# Designing a minibinder against a Rhodoblastus response regulator

Target, a response regulator from Rhodoblastus: MTDRTPACLTRLLVVDDDLIQRRLVAKIAAQVNHQVTEADSVAAAEAVLARAAQTGAPIDCVTVDLGLGDGLGADVLHLIADHCPQAQVLLVTGASGRPLQDTLQVARETRLEIHDVFIKPVDLVALRASLWRAREVLWAKRDAP

Starting binder: PSAEAVRQTLAAMRSLDEELEQLLERHAHGPPPIPERLRERIRYFRRIIRRFLRRHPRYLRRQ

A model of the two together, with the target as the first chain:
Amino acid sequence: MTDRTPACLTRLLVVDDDLIQRRLVAKIAAQVNHQVTEADSVAAAEAVLARAAQTGAPIDCVTVDLGLGDGLGADVLHLIADHCPQAQVLLVTGASGRPLQDTLQVARETRLEIHDVFIKPVDLVALRASLWRAREVLWAKRDAP
Amino acid sequence: PSAEAVRQTLAAMRSLDEELEQLLERHAHGPPPIPERLRERIRYFRRIIRRFLRRHPRYLRRQ
């Protein structure tokens, strides 16, 4: 029987400049066994993504709010492509339309995998289920026979 | 959604409400104080969270 180590948490970054939403998403992600780091800006996200890649433990999953105060969520997608291109990406947006379409175009051009998209106000139960499924996908990649 | 998934989500919301209460109490007068605009947003969202939790009491009382 293969020994299943319980401690292999998936590394998740929450990028959102709204304190309340960011903390809530982080708490839900932790409930489903992600190891959570938070960033409240594009610049903070860059620091986290680059550091994780440099230490050989790149981020596995990123939730990105598209309306960031110091830039656009699409800017975060370019950072993901540079530092952890295999990461699962969940998008959170206040509006459908041009900003979402532009961000999805960036994801296609950078060949990032968009795991899910949420329109605000976010259905937290659906978000929890989506984060759980993202963890399953990441575990399946690690445990492939 | 399963009742357990809903219960866990509501527990996260309750945990956030408690965290926000502590944040307001700890930093109301300490340096640097939380900006008034952010304090007002926190109070507003706490009211929304607490109203939502009151509408789902059966999930909150299962300990």
């Amino acid at each position: 029987m293969t020994d299943r180590t319980p401690a292999c948490l998936t590394r998740l970054l929450v990028v959102d400049d709204d304190l309340i939403q960011r903390r809530l998403v982080a708490k839900i992600a932790a409930q489903v066994n992600h190891q959570v780091t938070e960033a409240d800006s594009v610049a903070a996200a860059e620091a986290v993504l680059a550091r994780a890649a440099q230490t050989g433990a790149p981020i596995d999953c990123v939730t990105v709010d598209l309306g960031l105060g110091d830039g656009l969520g699409a800017d975060v997608l370019h950072l993901i492509a540079d530092h952890c291109p295999q990461a699962q990406v969940l998008l959170v947006t206040g509006a459908s339309g041009r900003p979402l379409q532009d961000t999805l175009q960036v994801a296609r051009e950078t060949r990032l995998e968009i795991h899910d998209v949420f329109i605000k106000p976010v259905d937290l139960v659906a978000l929890r289920a989506s984060l759980w499924r993202a963890r399953e996908v990441l575990w399946a990649k690690r445990d492939a026979p | 959604p399963s009742a357990e998934a809903v219960r866990q989500t509501l527990a996260a919301m309750r945990s956030l409400d408690e965290e926000l209460e502590q944040l307001l109490e700890r930093h109301a007068h300490g340096p640097p104080p939380i900006p008034e605009r952010l304090r007002e947003r926190i109070r507003y969202f706490r009211r929304i969270i607490r109203r939502f939790l009151r509408r789902h009491p059966r999930y909150l009382r299962r300990q």

All structures and binding outcomes here are computed predictions, not measurements.

## The charged and polar contacts

Problem: In which direction does the binder change p.Arg41Glu push predicted binding?

Solution: Downward. Binder Arg41, in helix 2, forms a salt bridge with target Asp18. Glutamate would face that acid with a like charge, probably repelling it, and the variant cannot be placed reliably. The starting design remains the running best.

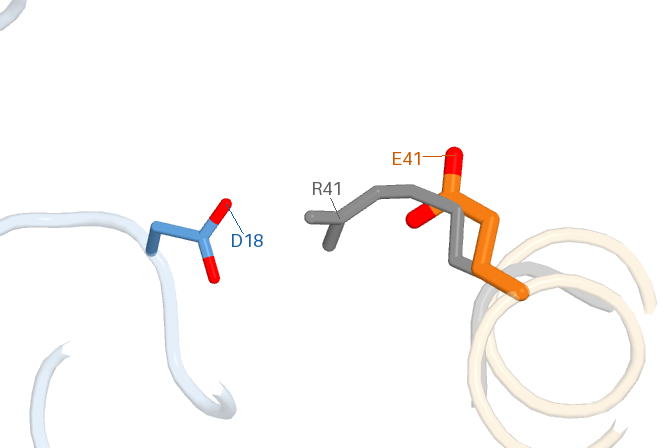
p.Arg41Glu beside target Asp18, with the old side chain gray, the new one orange and target residues blue. Dashes in these pictures mark polar contacts in a single prediction; the text counts only contacts that most of the models share.

Problem: True or false: p.Glu19Asp strengthens predicted binding.

Solution: False; it weakens. Binder Glu19, in helix 1, pairs with target Arg23 and Lys27. Aspartate keeps the charge but is one carbon shorter and less suited to helices, so it may not reach both partners. Its contacts are uncertain.

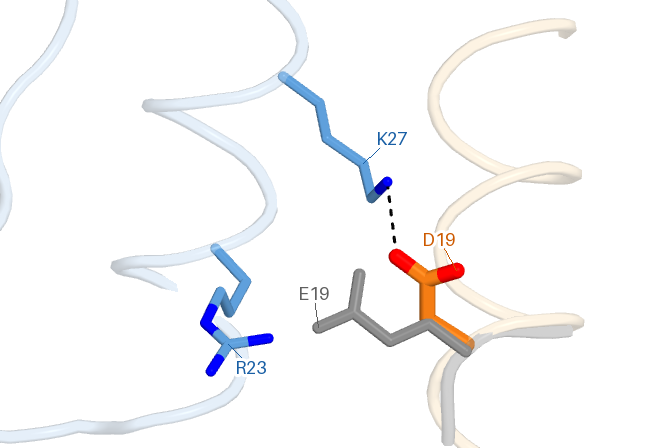
p.Glu19Asp with target Arg23 and Lys27.

Problem: Up, down or flat: how does p.Ser15Ala affect modelled binding?

Solution: Down, sharply. Binder Ser15, in helix 1, rests against target Lys27 and hydrogen-bonds to it. No dependable pose emerges with alanine, plausibly because the hydroxyl is gone.

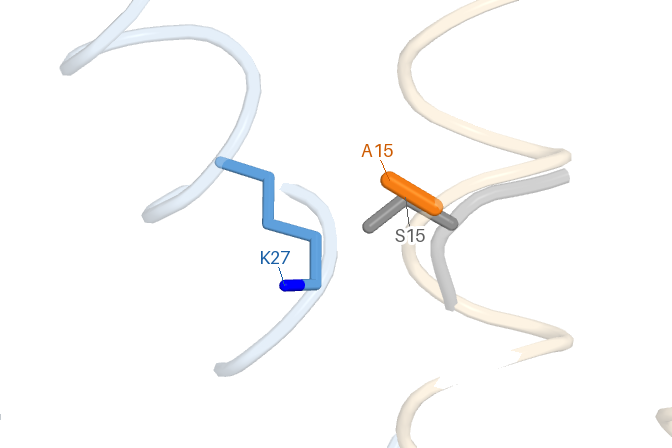
p.Ser15Ala with target Lys27.

## The surface around target Ile20 and Leu24

Problem: What is expected of p.Ala12Glu relative to the running best?

Solution: Greatly impaired binding. Binder Ala12, in helix 1, grazes target Leu24, Lys27, Ile28 and Gln31. The variant's placement is uncertain, but such close, partly hydrophobic surroundings probably leave little room for a larger, charged group.

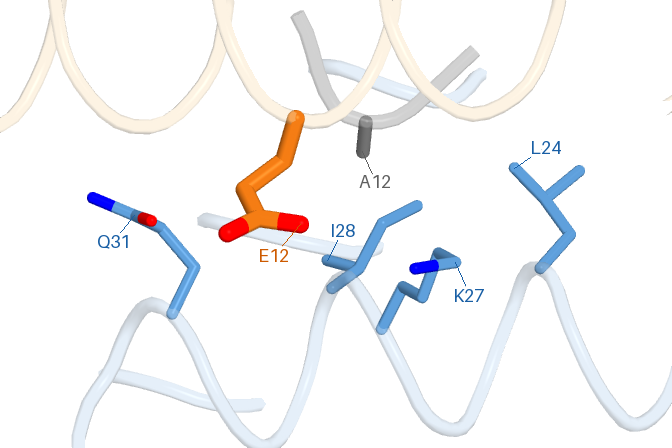
p.Ala12Glu with target Leu24, Lys27, Ile28 and Gln31.

Problem: What is the call on p.Leu16Asn: keep, cut or indifferent?

Solution: Cut; predicted binding is far worse. Binder Leu16, in helix 1, lies against target Leu24 and Lys27. Asparagine would put a polar amide where hydrocarbon fits, a likely reason the complex no longer models convincingly.

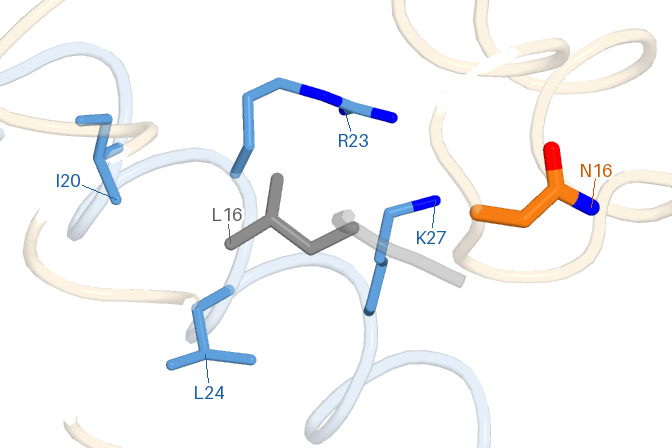
p.Leu16Asn with target Ile20, Arg23, Leu24 and Lys27.

Problem: After p.Phe45Lys, does predicted binding go down?

Solution: Yes, it does. Binder Phe45, in helix 2, covers target Ile20. A flexible, charged lysine is presumably a poorer partner for that nonpolar side chain, though the variant's pose is too uncertain to show this.

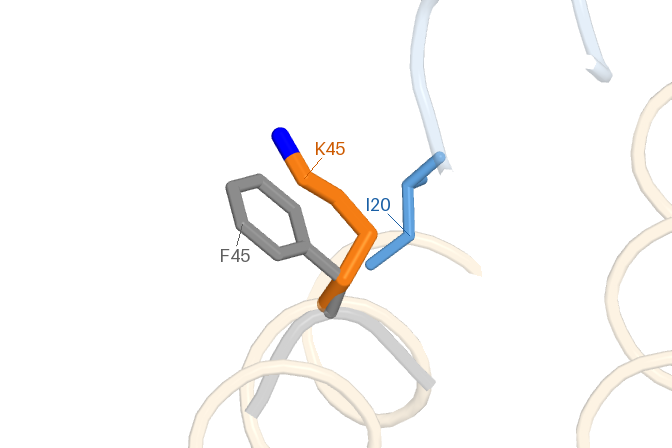
p.Phe45Lys with target Ile20.

Problem: Which way does p.Leu23Phe move computed binding?

Solution: Neither way; it stays about level. Binder Leu23, in helix 1, only brushes target Leu19, and phenylalanine makes no lasting target contact. The position seems peripheral, and the change is not carried forward.

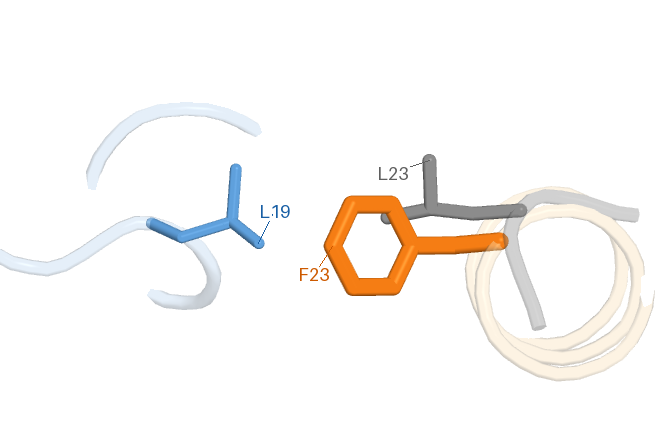
p.Leu23Phe with target Leu19.

Problem: True or false: p.Ala12His improves modelled binding.

Solution: False; it becomes much weaker. A ring replaces the binder methyl group that skims target Leu24, Lys27, Ile28 and Gln31, and no reliable pose results. Histidine and glutamate differ in chemistry but both outsize alanine, suggesting crowding.

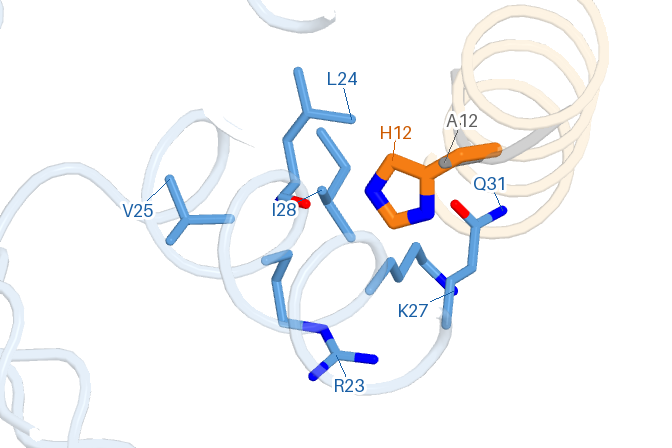
p.Ala12His with nearby target residues, including Leu24, Lys27, Ile28 and Gln31.

## Along the first half of helix 1

Problem: Does p.Thr9Trp send predicted binding up, down or nowhere?

Solution: Far down. Binder Thr9 nestles against target Leu124 and Val125. Tryptophan offers more hydrophobic surface, but its double ring may be too big to let the helix settle there. The model cannot place this variant with confidence.

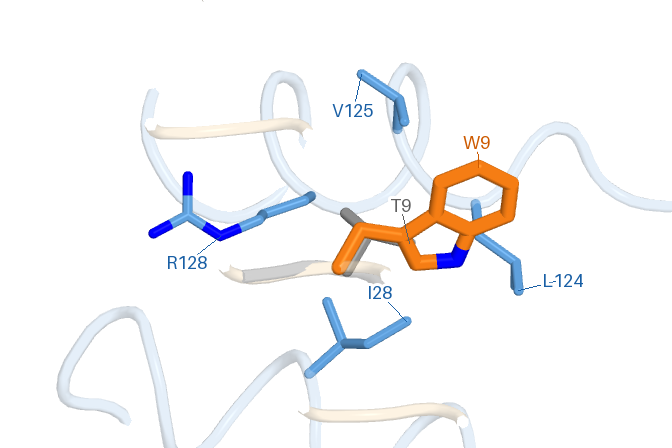
p.Thr9Trp with target Ile28, Leu124, Val125 and Arg128.

Problem: How is p.Val6Trp expected to compare with the running best?

Solution: It is likely to bind much less well. Binder Val6 makes only glancing contact with target Val125, and the variant has no trustworthy pose. So light a contact does not explain the loss, although bulk may disturb nearby packing.

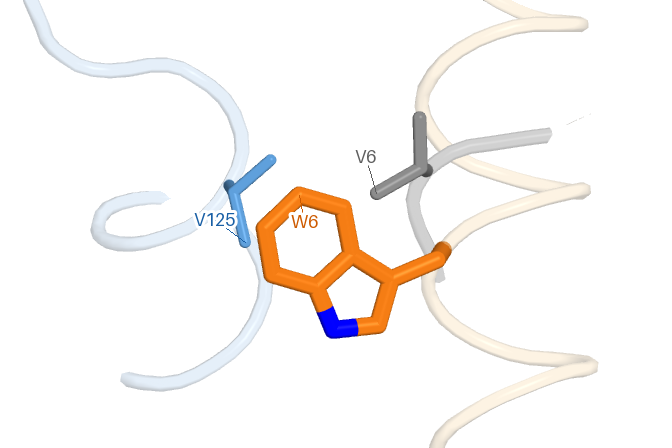
p.Val6Trp with target Val125.

Problem: Keep, cut or indifferent: where does p.Ser15Leu belong?

Solution: Cut; modelled binding falls steeply. Leucine could in principle lie along target Lys27, but it cannot supply binder Ser15's side-chain hydrogen bond, and docking becomes uncertain. Both smaller and larger nonpolar replacements fare badly, which points to the hydroxyl.

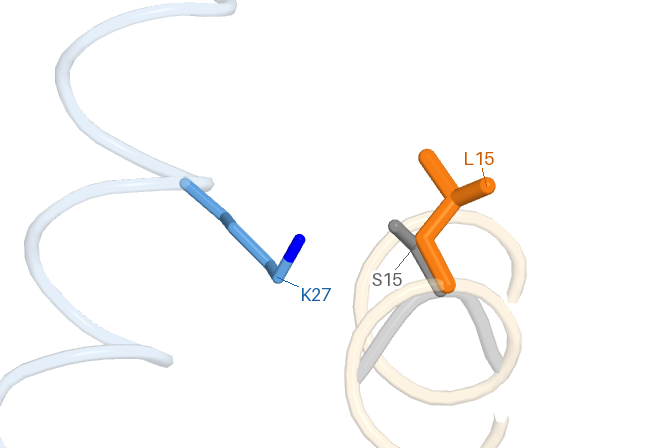
p.Ser15Leu with target Lys27.

Problem: Is binding predicted to drop after p.Gln8Ile?

Solution: Yes, by a lot. Binder Gln8 leans on target Arg128 and has a backbone-mediated hydrogen bond to target Gln31. Isoleucine branches right next to the backbone, which may distort this fit, but its contacts cannot be established.

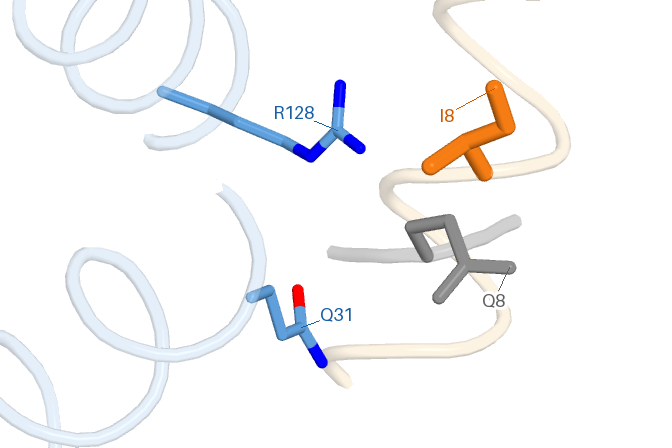
p.Gln8Ile with target Gln31 and Arg128.

Problem: In which direction does p.Gln8Leu shift predicted binding?

Solution: Upward, and this variant becomes the running best. Binder Leu8 retains both the backbone hydrogen bond to target Gln31 and the packing against target Arg128, so the contacts alone do not explain the gain. Leucine favors helices and may suit arginine's hydrocarbon stem. Like glutamine, and unlike isoleucine, it is unbranched at its first side-chain carbon.

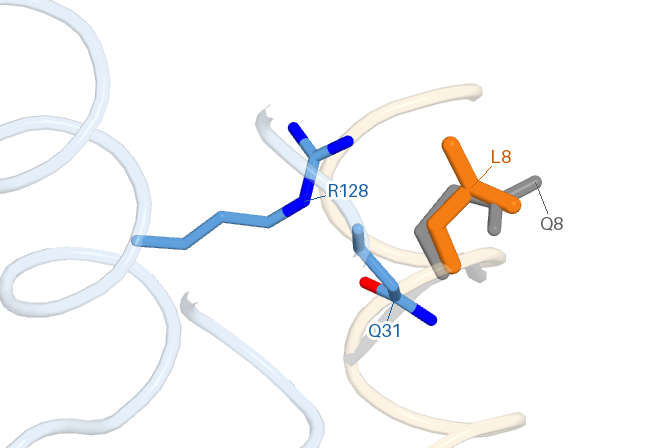
p.Gln8Leu with target Gln31 and Arg128.

## The hydrophobic patch facing both helices

Problem: True or false: adding p.Phe45Asn strengthens computed binding.

Solution: False; it gets weaker. In the running best, binder Phe45 reaches target Ile20 and Leu24, whereas asparagine reaches only Ile20. Taken with the lysine variant, this suggests the site prefers a broad nonpolar side chain.

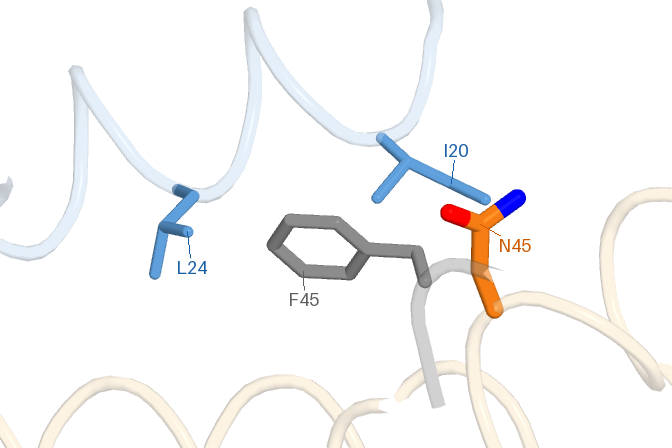
p.Phe45Asn with target Ile20 and Leu24.

Problem: Up, down or flat: what does p.Ile48Met do to predicted binding?

Solution: Up, by a wide margin, making a new running best that also carries Leu8. Binder Ile48, in helix 2, has no consistent target contact, while methionine lightly touches target Leu24 and Leu124. Elsewhere, binder Leu38 now packs against target Leu19, and binder Phe52 against target Val125. The longer, flexible side chain may help the whole helix settle onto the target.

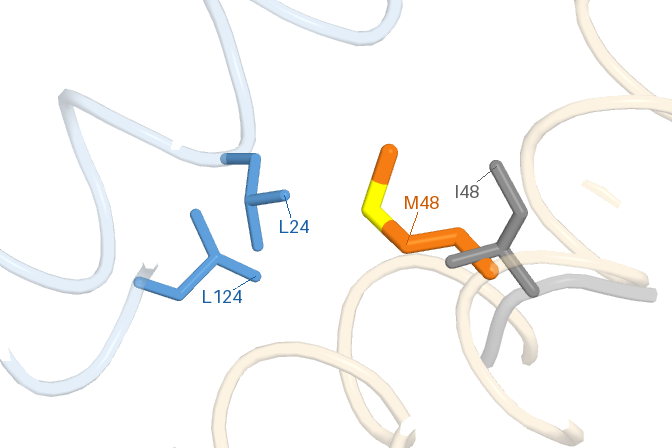
p.Ile48Met with target Leu24 and Leu124.

Problem: What outcome is expected for p.Met13Leu against the running best?

Solution: Likely impaired binding, so Met13 stays. In helix 1, binder Met13 rests on target Leu124, and leucine keeps that contact while adding target Leu24. However, binder Leu16 loses target Ile20 and Arg23, and binder Phe52 loses target Val125. The branched side chain may shift the binder, costing more elsewhere than it gains locally.

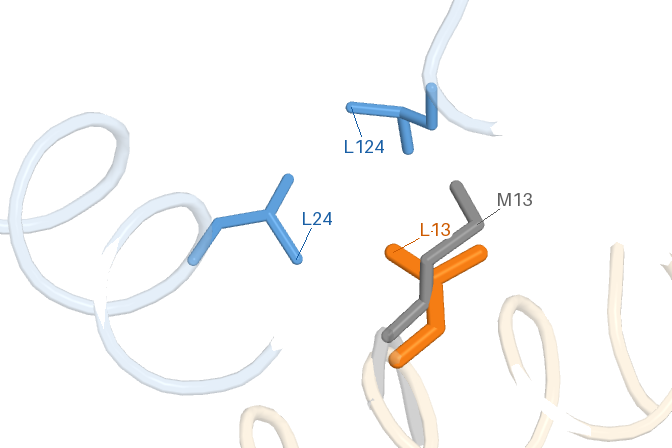
p.Met13Leu with target Leu24 and Leu124.

## What the target favors

The best design overall combines p.Gln8Leu and p.Ile48Met. It has a confidently modelled interface and is predicted to bind far better than the start.

Final binder: PSAEAVRLTLAAMRSLDEELEQLLERHAHGPPPIPERLRERIRYFRRMIRRFLRRHPRYLRRQ

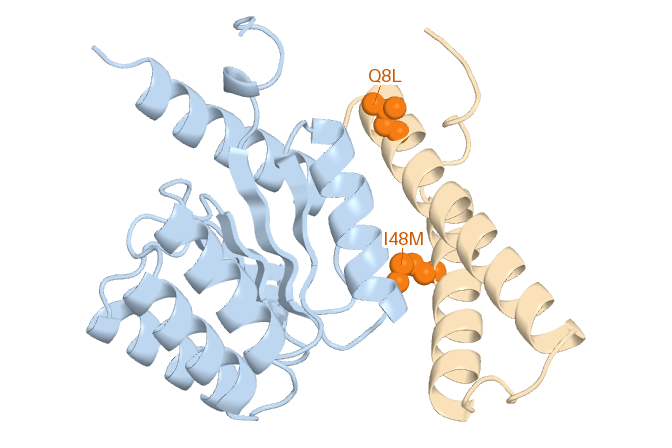
The final complex, with the target pale blue, the binder pale orange and the changed side chains as orange spheres.

The predictions favor nonpolar coverage of target Ile20, Leu24, Leu124 and Val125. Binder Leu16, Leu20, Ile42 and Phe45 gather on target Ile20, with Leu16 also reaching Leu24. Binder Thr9, Met13 and Phe52 cover the target's Leu124 and Val125 patch. Flexible methionine is preferred over the branched alternatives tried at binder positions 13 and 48, while leucine suits position 8 beside target Arg128.

Around that patch, the predictions favor precise polar partners: binder Arg41 for target Asp18, the full reach of binder Glu19 for target Arg23 and Lys27, and the hydroxyl of binder Ser15 for target Lys27.

They disfavor enlarging binder Ala12, tryptophan at binder positions 6 or 9, isoleucine at 8, polar replacements at 16 or 45, and a negative charge facing target Asp18.